An arginine stands on a strand at the binding site of this target, a putative bacterial transcriptional regulator. It has a tyrosine beside it and a proline-containing loop just before it, and the rest of the site is largely helical, with an exposed phenylalanine. The binder is a helical miniprotein of 87 residues. All structures and effects described here come from computational prediction rather than measurement, and real binding may differ.

Target sequence: MRSKEFRSKCPIASGLDILGDKWTLVVIRDLFRGMEKFGDFAASPEKIKTNILTDRLKWLEENKIIQRKPYQIKPTRYQYVLTEKGRDLRPILWAIALWGETHIEGTFKVTDKMLGISAGVRE

Starting binder sequence: DIMDELDEIYDRAKNPKGRDIIGDMLSLAFDVLLDIELNAGDEELEEPSREDLKDAIEKFGKSIAKIKDPEIRNRLIEVRKELIALL

Predicted complex (target, then binder):
Amino acid sequence: MRSKEFRSKCPIASGLDILGDKWTLVVIRDLFRGMEKFGDFAASPEKIKTNILTDRLKWLEENKIIQRKPYQIKPTRYQYVLTEKGRDLRPILWAIALWGETHIEGTFKVTDKMLGISAGVRE
Amino acid sequence: DIMDELDEIYDRAKNPKGRDIIGDMLSLAFDVLLDIELNAGDEELEEPSREDLKDAIEKFGKSIAKIKDPEIRNRLIEVRKELIALL
Repeated sequence: MRSKEFRSKCPIASGLDILGDKWTLVVIRDLFRGMEKFGDFAASPEKIKTNILTDRLKWLEENKIIQRKPYQIKPTRYQYVLTEKGRDLRPILWAIALWGETHIEGTFKVTDKMLGISAGVRE
Repeated sequence: DIMDELDEIYDRAKNPKGRDIIGDMLSLAFDVLLDIELNAGDEELEEPSREDLKDAIEKFGKSIAKIKDPEIRNRLIEVRKELIALL
């Protein structure tokens, strides 16, 4: 898991150091859709492998994009939820989705439900 | 490892109810194993994490009992033994 060493002070490059792999924004998409548990993310249609998903959830928590909340004891079980910092990623996801819908044939049209129960309205 | 084995079992399970059970077992294992990793020093398992692991192993047993496919059950029993080995 990478530490917070950034390639440059450019905010685009630094943002990509956090977000710029095939999986991070897919997990964030699922969080916006109301998925909260490891098994939910593991079941996603992109079929993220468990070792990658483990690294991404740890990475997201380390970067304070998500937090885990206990909802049960004995054993302690967690739901994984977006922080305020994480929720600020919604416009980025929306921009990627609209670009993909526009320029990549065979993709479906994006709806507000895809960006989530807790996300609010499109920006 | 344990998470990889559970994920493979999940992919093989075709029955929707069985998949739901295994998905929940994936989530439980992840929570417990992550807590162990984050709370472990360079020493043995700390008591709160050990108690959660014991409780997870018990819940695994109850979940396995609900799985009707015998090959899936047997593989899940082996995963449970791997969890027990961490105590």

The arginine is target R77. At the start, binder helix 2 meets it with D24, L28 and D31, and also covers target F38, Y78 and Y80. Helix 1 lies against target F38, A43 and T50, and helix 3 against the target loop from K74 to T76. Each design is built from and compared with the parent, the best design up to that point. Mutations always refer to the binder.

## Design 1: S27L and D55H

S27L with D55H is strongly disfavored by the calculation. In the parent, binder S27 on helix 2 hydrogen bonds to the backbone of target G39, while D55 on helix 3 rests against target K74 and P75. The mutant cannot be placed reliably on the target, so its contacts are unknown. Leucine is bulkier than serine and has no hydroxyl to offer the backbone, which may matter, but D55H could also be responsible. Neither is kept.

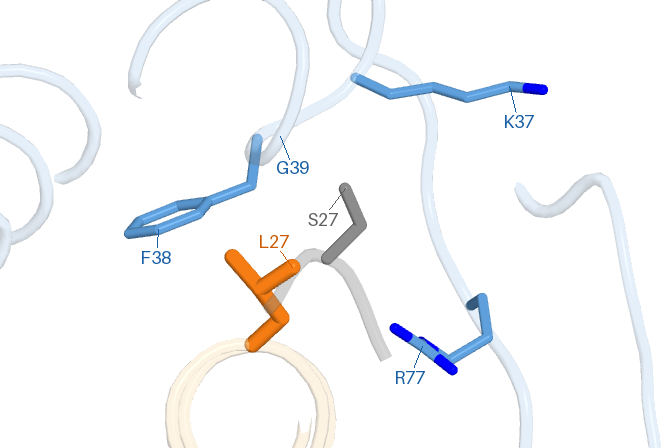
S27L near target K37, F38, G39 and R77, with the old side chain in gray, the new one in orange and target residues in blue. Each close-up shows one of several predicted models, with close polar atoms joined by dashes; the description keeps to bonds found in a majority of the models.

## Design 2: D7Q

D7Q, on helix 1, is predicted to be beneficial. The aspartate only leans on target T50, whereas the glutamine hydrogen bonds to the backbone of target I48 and T50 and lies against K49 and T50. Its longer reach and its amide, which can both donate and accept hydrogen bonds, probably suit this exposed backbone. Helix 2 adjusts too: binder D31 gains a salt bridge with target R77 but loses its bond to Y80, binder L34 reaches target R68, and binder D24 loses its backbone hydrogen bond with R77. This design becomes the parent.

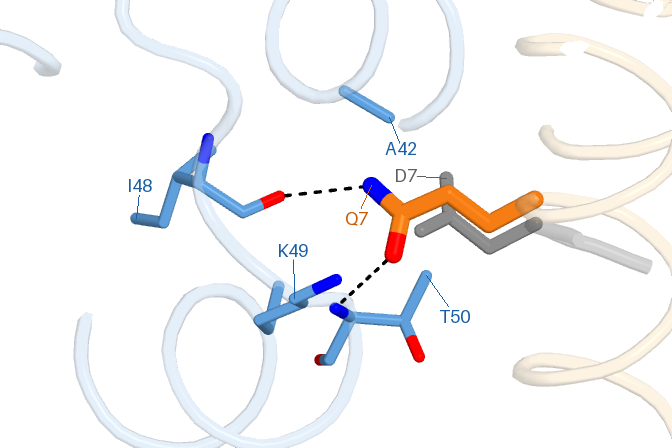
D7Q beside target A42, I48, K49 and T50.

## Design 3: Q7R and F30W

The calculation strongly disfavors Q7R combined with F30W. Binder R7 keeps the backbone bond to target I48, exchanges the one to T50 for one to A42, and lies along K47 and T50. On helix 2, W30 retains the phenylalanine's contacts with target F38 and T54, and adds L57 and a hydrogen bond to Y80. These contacts look reasonable and do not explain the result. A positive charge near target lysines or the bulk of the indole could be costly, but the pair does not separate them. The parent is unchanged.

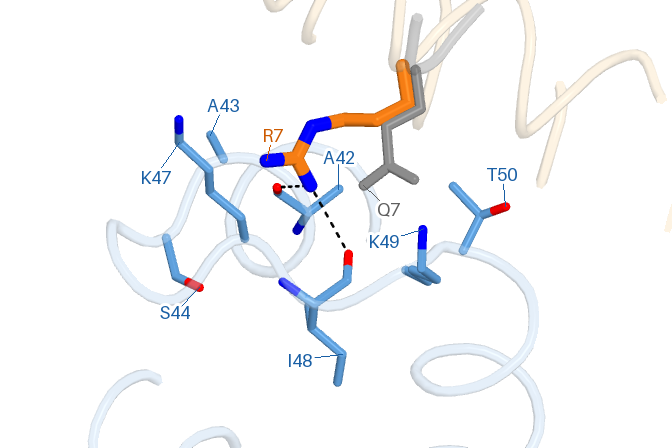
Q7R among target A42, A43, S44, K47, I48, K49 and T50.

## Design 4: S27N

S27N is predicted to be strongly deleterious. The asparagine still hydrogen bonds to the backbone of target G39 and also touches target K37. Around it, however, binder D24 loses its salt bridge with target R77, F30 leaves target T54, and D31 loses its bond to the backbone of target Y78. New helix 3 contacts with target K74 and P75 do not compensate. Together with design 1, this suggests that position 27 has little room, and that a larger residue unsettles helix 2 even when it preserves the hydrogen bond. Serine stays.

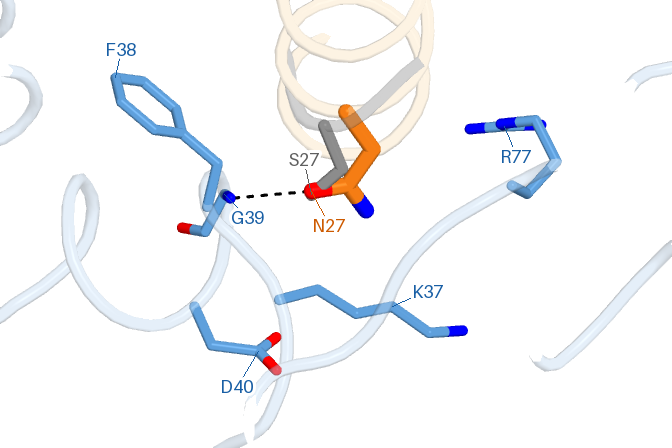
S27N next to target K37, F38, G39, D40 and R77.

## Design 5: M3R

M3R is strongly disfavored. In the parent, binder M3 lies against target F38 and T50 near the beginning of helix 1, and with arginine there the calculation finds no dependable binding mode. Methionine is flexible and nonpolar, a good match for an aromatic ring and a threonine methyl group. A charged guanidinium group probably fits that patch poorly, and the mutation is dropped.

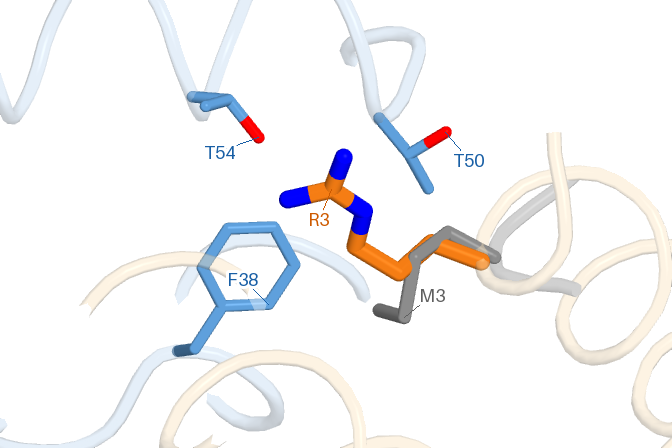
M3R with target F38, T50 and T54.

## Design 6: D24W and L38Y

Together, D24W and L38Y are predicted to be highly deleterious. Binder W24 only grazes target R77, where the aspartate forms a salt bridge. Further along helix 2, binder L38 hardly reaches target R68, while the tyrosine rests on it and hydrogen bonds to target E61. Meanwhile, helix 1 loses the bonds from D4 to target T50 and from Q7 to target I48, as well as the contact of Y10 with target A43. The losses may outweigh the local gain, though neither mutation can be singled out. Both are discarded.

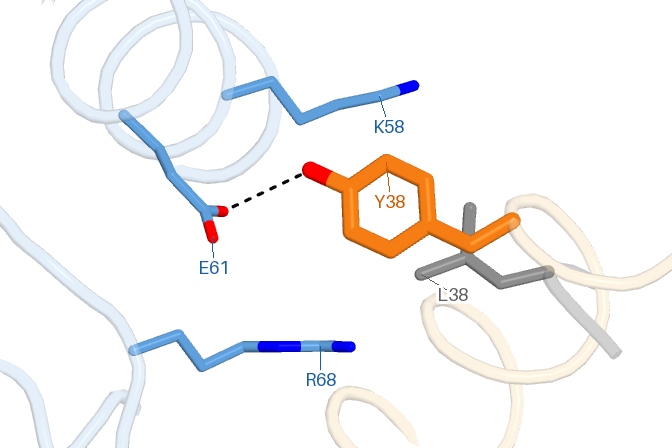
L38Y facing target K58, E61 and R68.

## Design 7: L34H and L38K

L34H plus L38K is also heavily disfavored by the calculation. Binder H34 gives up the leucine's contact with target R68 and hydrogen bonds to target E61, and binder K38 forms a salt bridge with the same glutamate. On helix 1, M3 and D4 lose their contacts with target T50, and Q7 loses its bond to target I48. As in design 6, engagement of E61 coincides with a looser helix 1, so reaching it may shift the binder away from a more valuable patch. Both leucines remain.

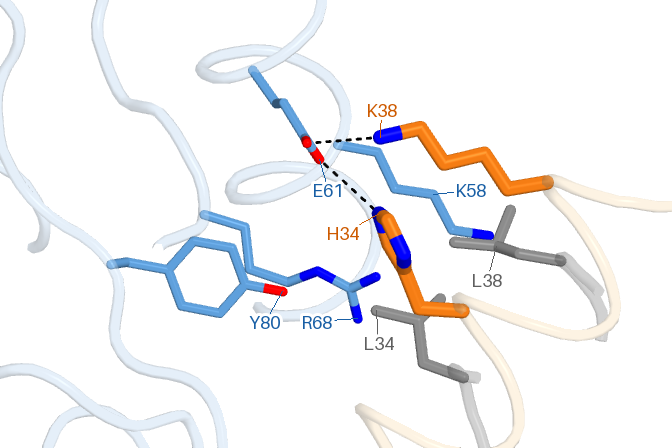
L34H and L38K near target K58, E61, R68 and Y80.

## Design 8: D31L and K59D

The prediction for D31L with K59D is strongly deleterious. In the parent, binder D31 fits against target R77 and Y78, pairs with the arginine's charge and hydrogen bonds to the tyrosine's backbone. Binder K59, on helix 3, has no consistent partner. The mutant has no trustworthy placement. Leucine can make neither of the aspartate's polar interactions, so D31L is the likelier cause, although K59D is not tested alone. The parent stands.

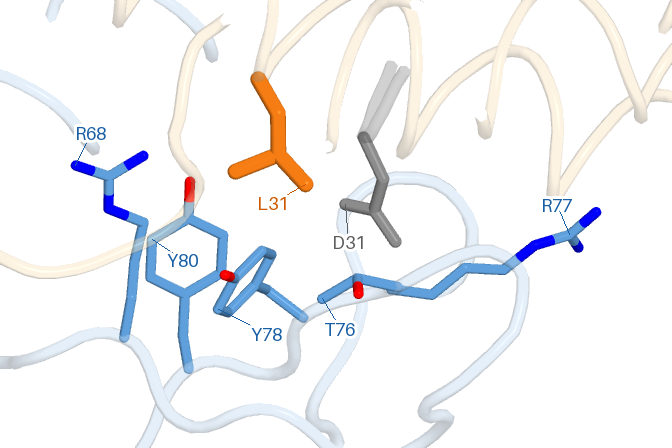
D31L with target R68, T76, R77, Y78 and Y80.

## Design 9: D35F

D35F is disfavored by a wide margin. Binder D35 hydrogen bonds to target Y78, but the phenylalanine finds no lasting contact, even with that aromatic ring nearby. One helical turn away, binder D31 loses its packing and salt bridge with target R77 and its bond to the Y78 backbone. The aspartate at 35 therefore seems to help hold this stretch of helix 2 against the strand, and it is retained.

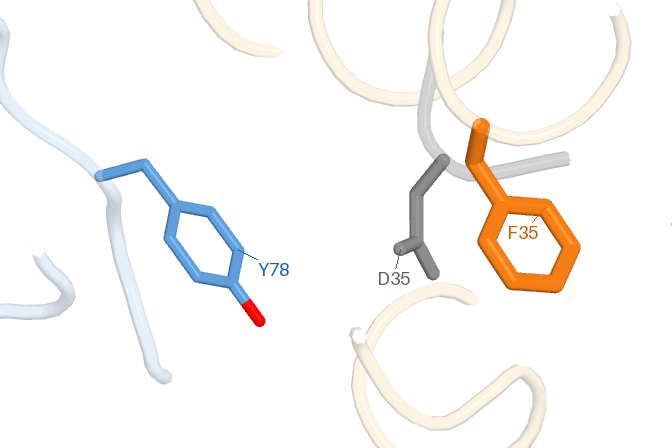
D35F beside target Y78.

## Design 10: Q7W and F30H

The calculation favors Q7W with F30H. In place of the glutamine's contacts around target I48 to T50, binder W7 hydrogen bonds to the backbone of A42 and I48 and lies against K47 and T50. Binder H30 keeps the contact with target F38, leaves T54 and adds a hydrogen bond to Y80. Binder D11 gains a salt bridge with target K47 and L53 reaches target P75, while D24 loses its bridge to target R77 and D52 its bonds to target T76.

Design 3 makes very similar contacts at both positions with the opposite outcome, so those bonds alone cannot be the explanation. An uncharged ring may suit target K47 better than arginine does, or histidine may fit beside target Y80 more easily than tryptophan. Both mutations enter the new parent.

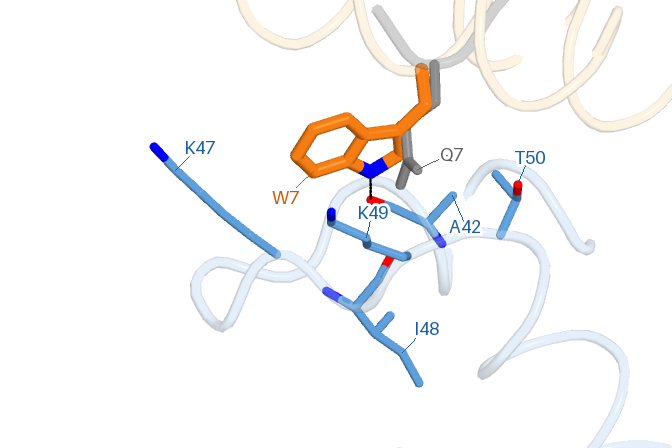
Q7W against target A42, K47, I48, K49 and T50.

## Design 11: L28E and L53Y

L28E with L53Y is predicted to be deleterious. Binder E28 lies against target R77 as the leucine does, but forms no salt bridge despite its opposite charge. On helix 3, Y53 loses the leucine's contact with target P75, and binder D52 comes away from K74 and P75. Binder D24 regains its bridge to R77, though binder K59 now sits near that positive charge. Weaker packing on the loop is a plausible cause, and neither mutation is carried forward.

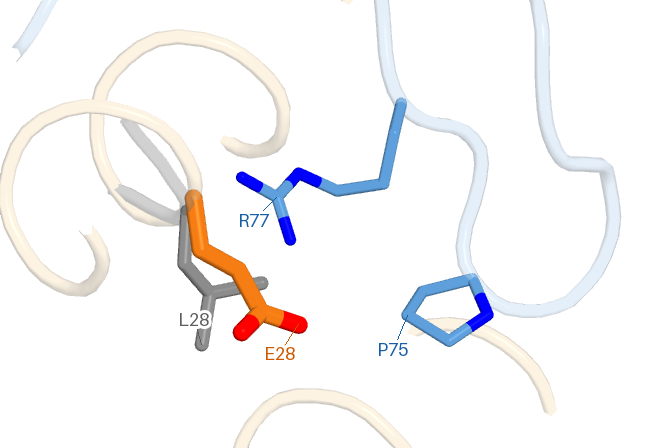
L28E near target P75 and R77.

## Design 12: D4E and D31W

D4E paired with D31W is strongly disfavored. In the parent, binder D4 hydrogen bonds to target T50, and D31 holds target R77 and Y78. No credible complex emerges for the mutant. D4E keeps the charge and adds only a methylene, whereas D31W replaces a small acid with a large ring. This echoes design 8 and points to a need for the aspartate at 31, although both tests include a second mutation. The parent is kept.

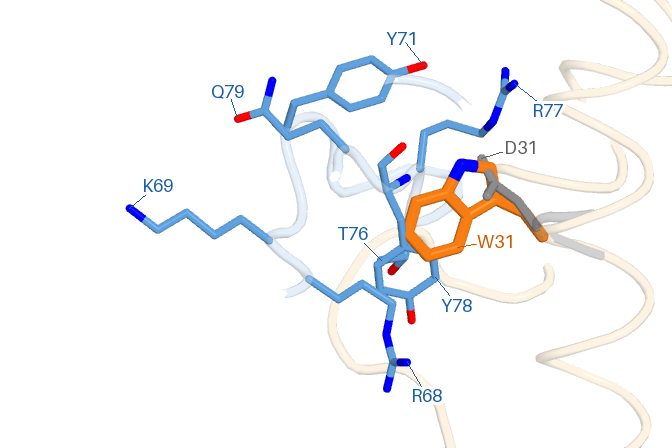
D31W, with the variant laid onto the parent's pose, among target R68, K69, Y71, T76, R77, Y78 and Q79.

## Design 13: D52E

D52E is predicted to be neutral. Either acid at this helix 3 position rests against target K74 and P75, and the only addition is a contact between binder W7 and target K49. The loop appears to accommodate the extra length without rewarding it, so D52 stays.

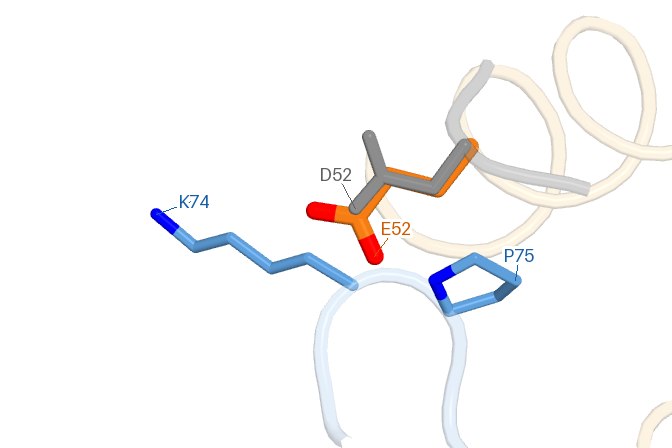
D52E alongside target K74 and P75.

## Design 14: L28R and L38F

The calculation neither favors nor disfavors L28R with L38F. Binder R28 preserves the contact with target R77 but brings like charges together. The binder's new phenylalanine at 38 has no stable partner, where the leucine only brushes target R68 and Y78. Binder D24 bridges to R77 and D35 settles against Y78, while helix 3 gains a bond to target T76 and loses contacts with K74 and P75. Gains and losses may cancel, and the parent is unchanged.

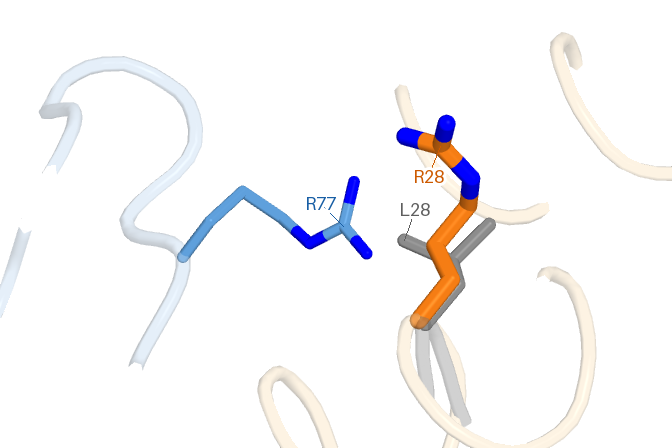
L28R next to target R77.

## Design 15: L28K

L28K alone is predicted to be deleterious. Binder K28 still lies against target R77, with its positive charge close to the arginine's, and binder L53 and A56 lose target P75. Design 14 shares these features without a penalty, so they are not a full explanation. Arginine's flat group may stack on R77 better than lysine's amine, or L38F may compensate there. The lysine is not adopted.

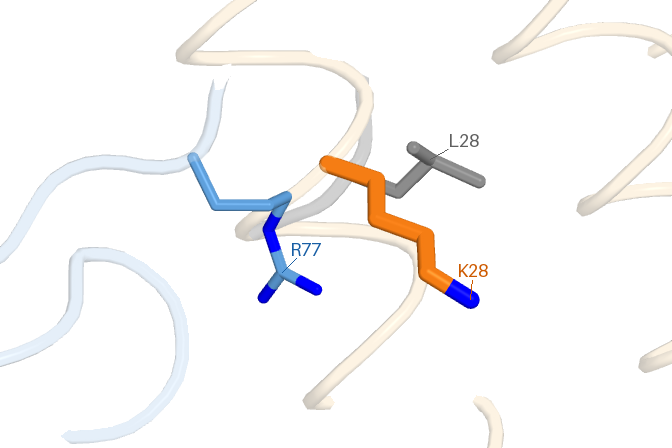
L28K next to target R77.

## Design 16: G23K and L28F

G23K with L28F is favored by the calculation. Binder G23 scarcely meets target G39, but the lysine extends over G39 and A43 and forms a salt bridge with target D40. Replacing glycine may also steady helix 2. Binder F28 keeps the contact with target R77, where an aromatic ring could make a cation–π interaction. Binder D24 recovers its bridge to R77 and D35 packs against target Y78, but both also happen in designs 14 and 15 without an overall gain. The two mutations are kept, and their separate shares are unknown.

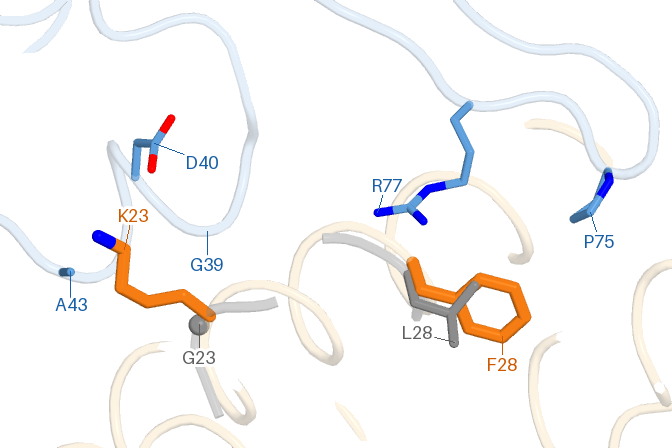
G23K and L28F with target G39, D40, A43, P75 and R77.

## What the predictions favor

Design 16 is the best overall. It differs from the start by D7W, G23K, L28F and F30H, has a confidently modelled interface and is strongly favored over the starting binder.

Final binder sequence: DIMDELWEIYDRAKNPKGRDIIKDMLSFAHDVLLDIELNAGDEELEEPSREDLKDAIEKFGKSIAKIKDPEIRNRLIEVRKELIALL

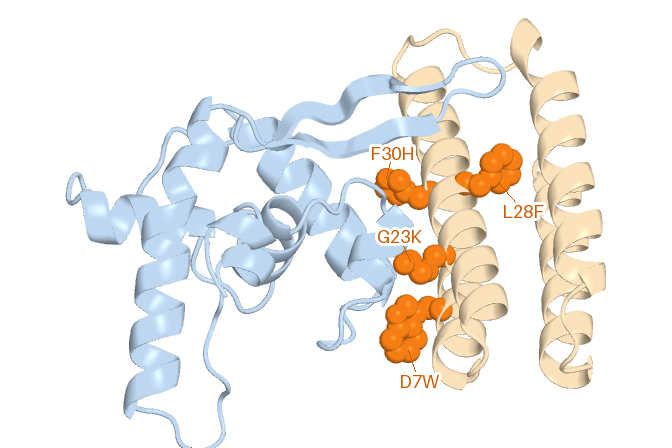
The whole final complex, with the target in pale blue, the binder in pale orange and the side chains that differ from the start as orange spheres.

The predictions favor a helix 2 that meets target R77 and Y78 with aspartates at 31 and 35, supported by D24 and a nonpolar residue at 28. They favor a small serine at 27 against target G39. The best design also has a lysine at 23 for target D40, and a histidine at 30 for target F38 and Y80, though each arrives with a second mutation. On helix 1, the preference is for methionine at 3 on target F38 and T50, and a large, uncharged hydrogen bond donor at 7 for the backbone around target A42 and I48. Helix 3 covers target P75 with L53 and A56 and accepts either acid at 52.

The calculations argue against enlarging binder position 27, putting arginine at 3 or lysine at 28, and replacing the aspartates at 31 or 35 with hydrophobic residues. They also discourage reaching for target E61 from binder positions 34 and 38 at the expense of helix 1.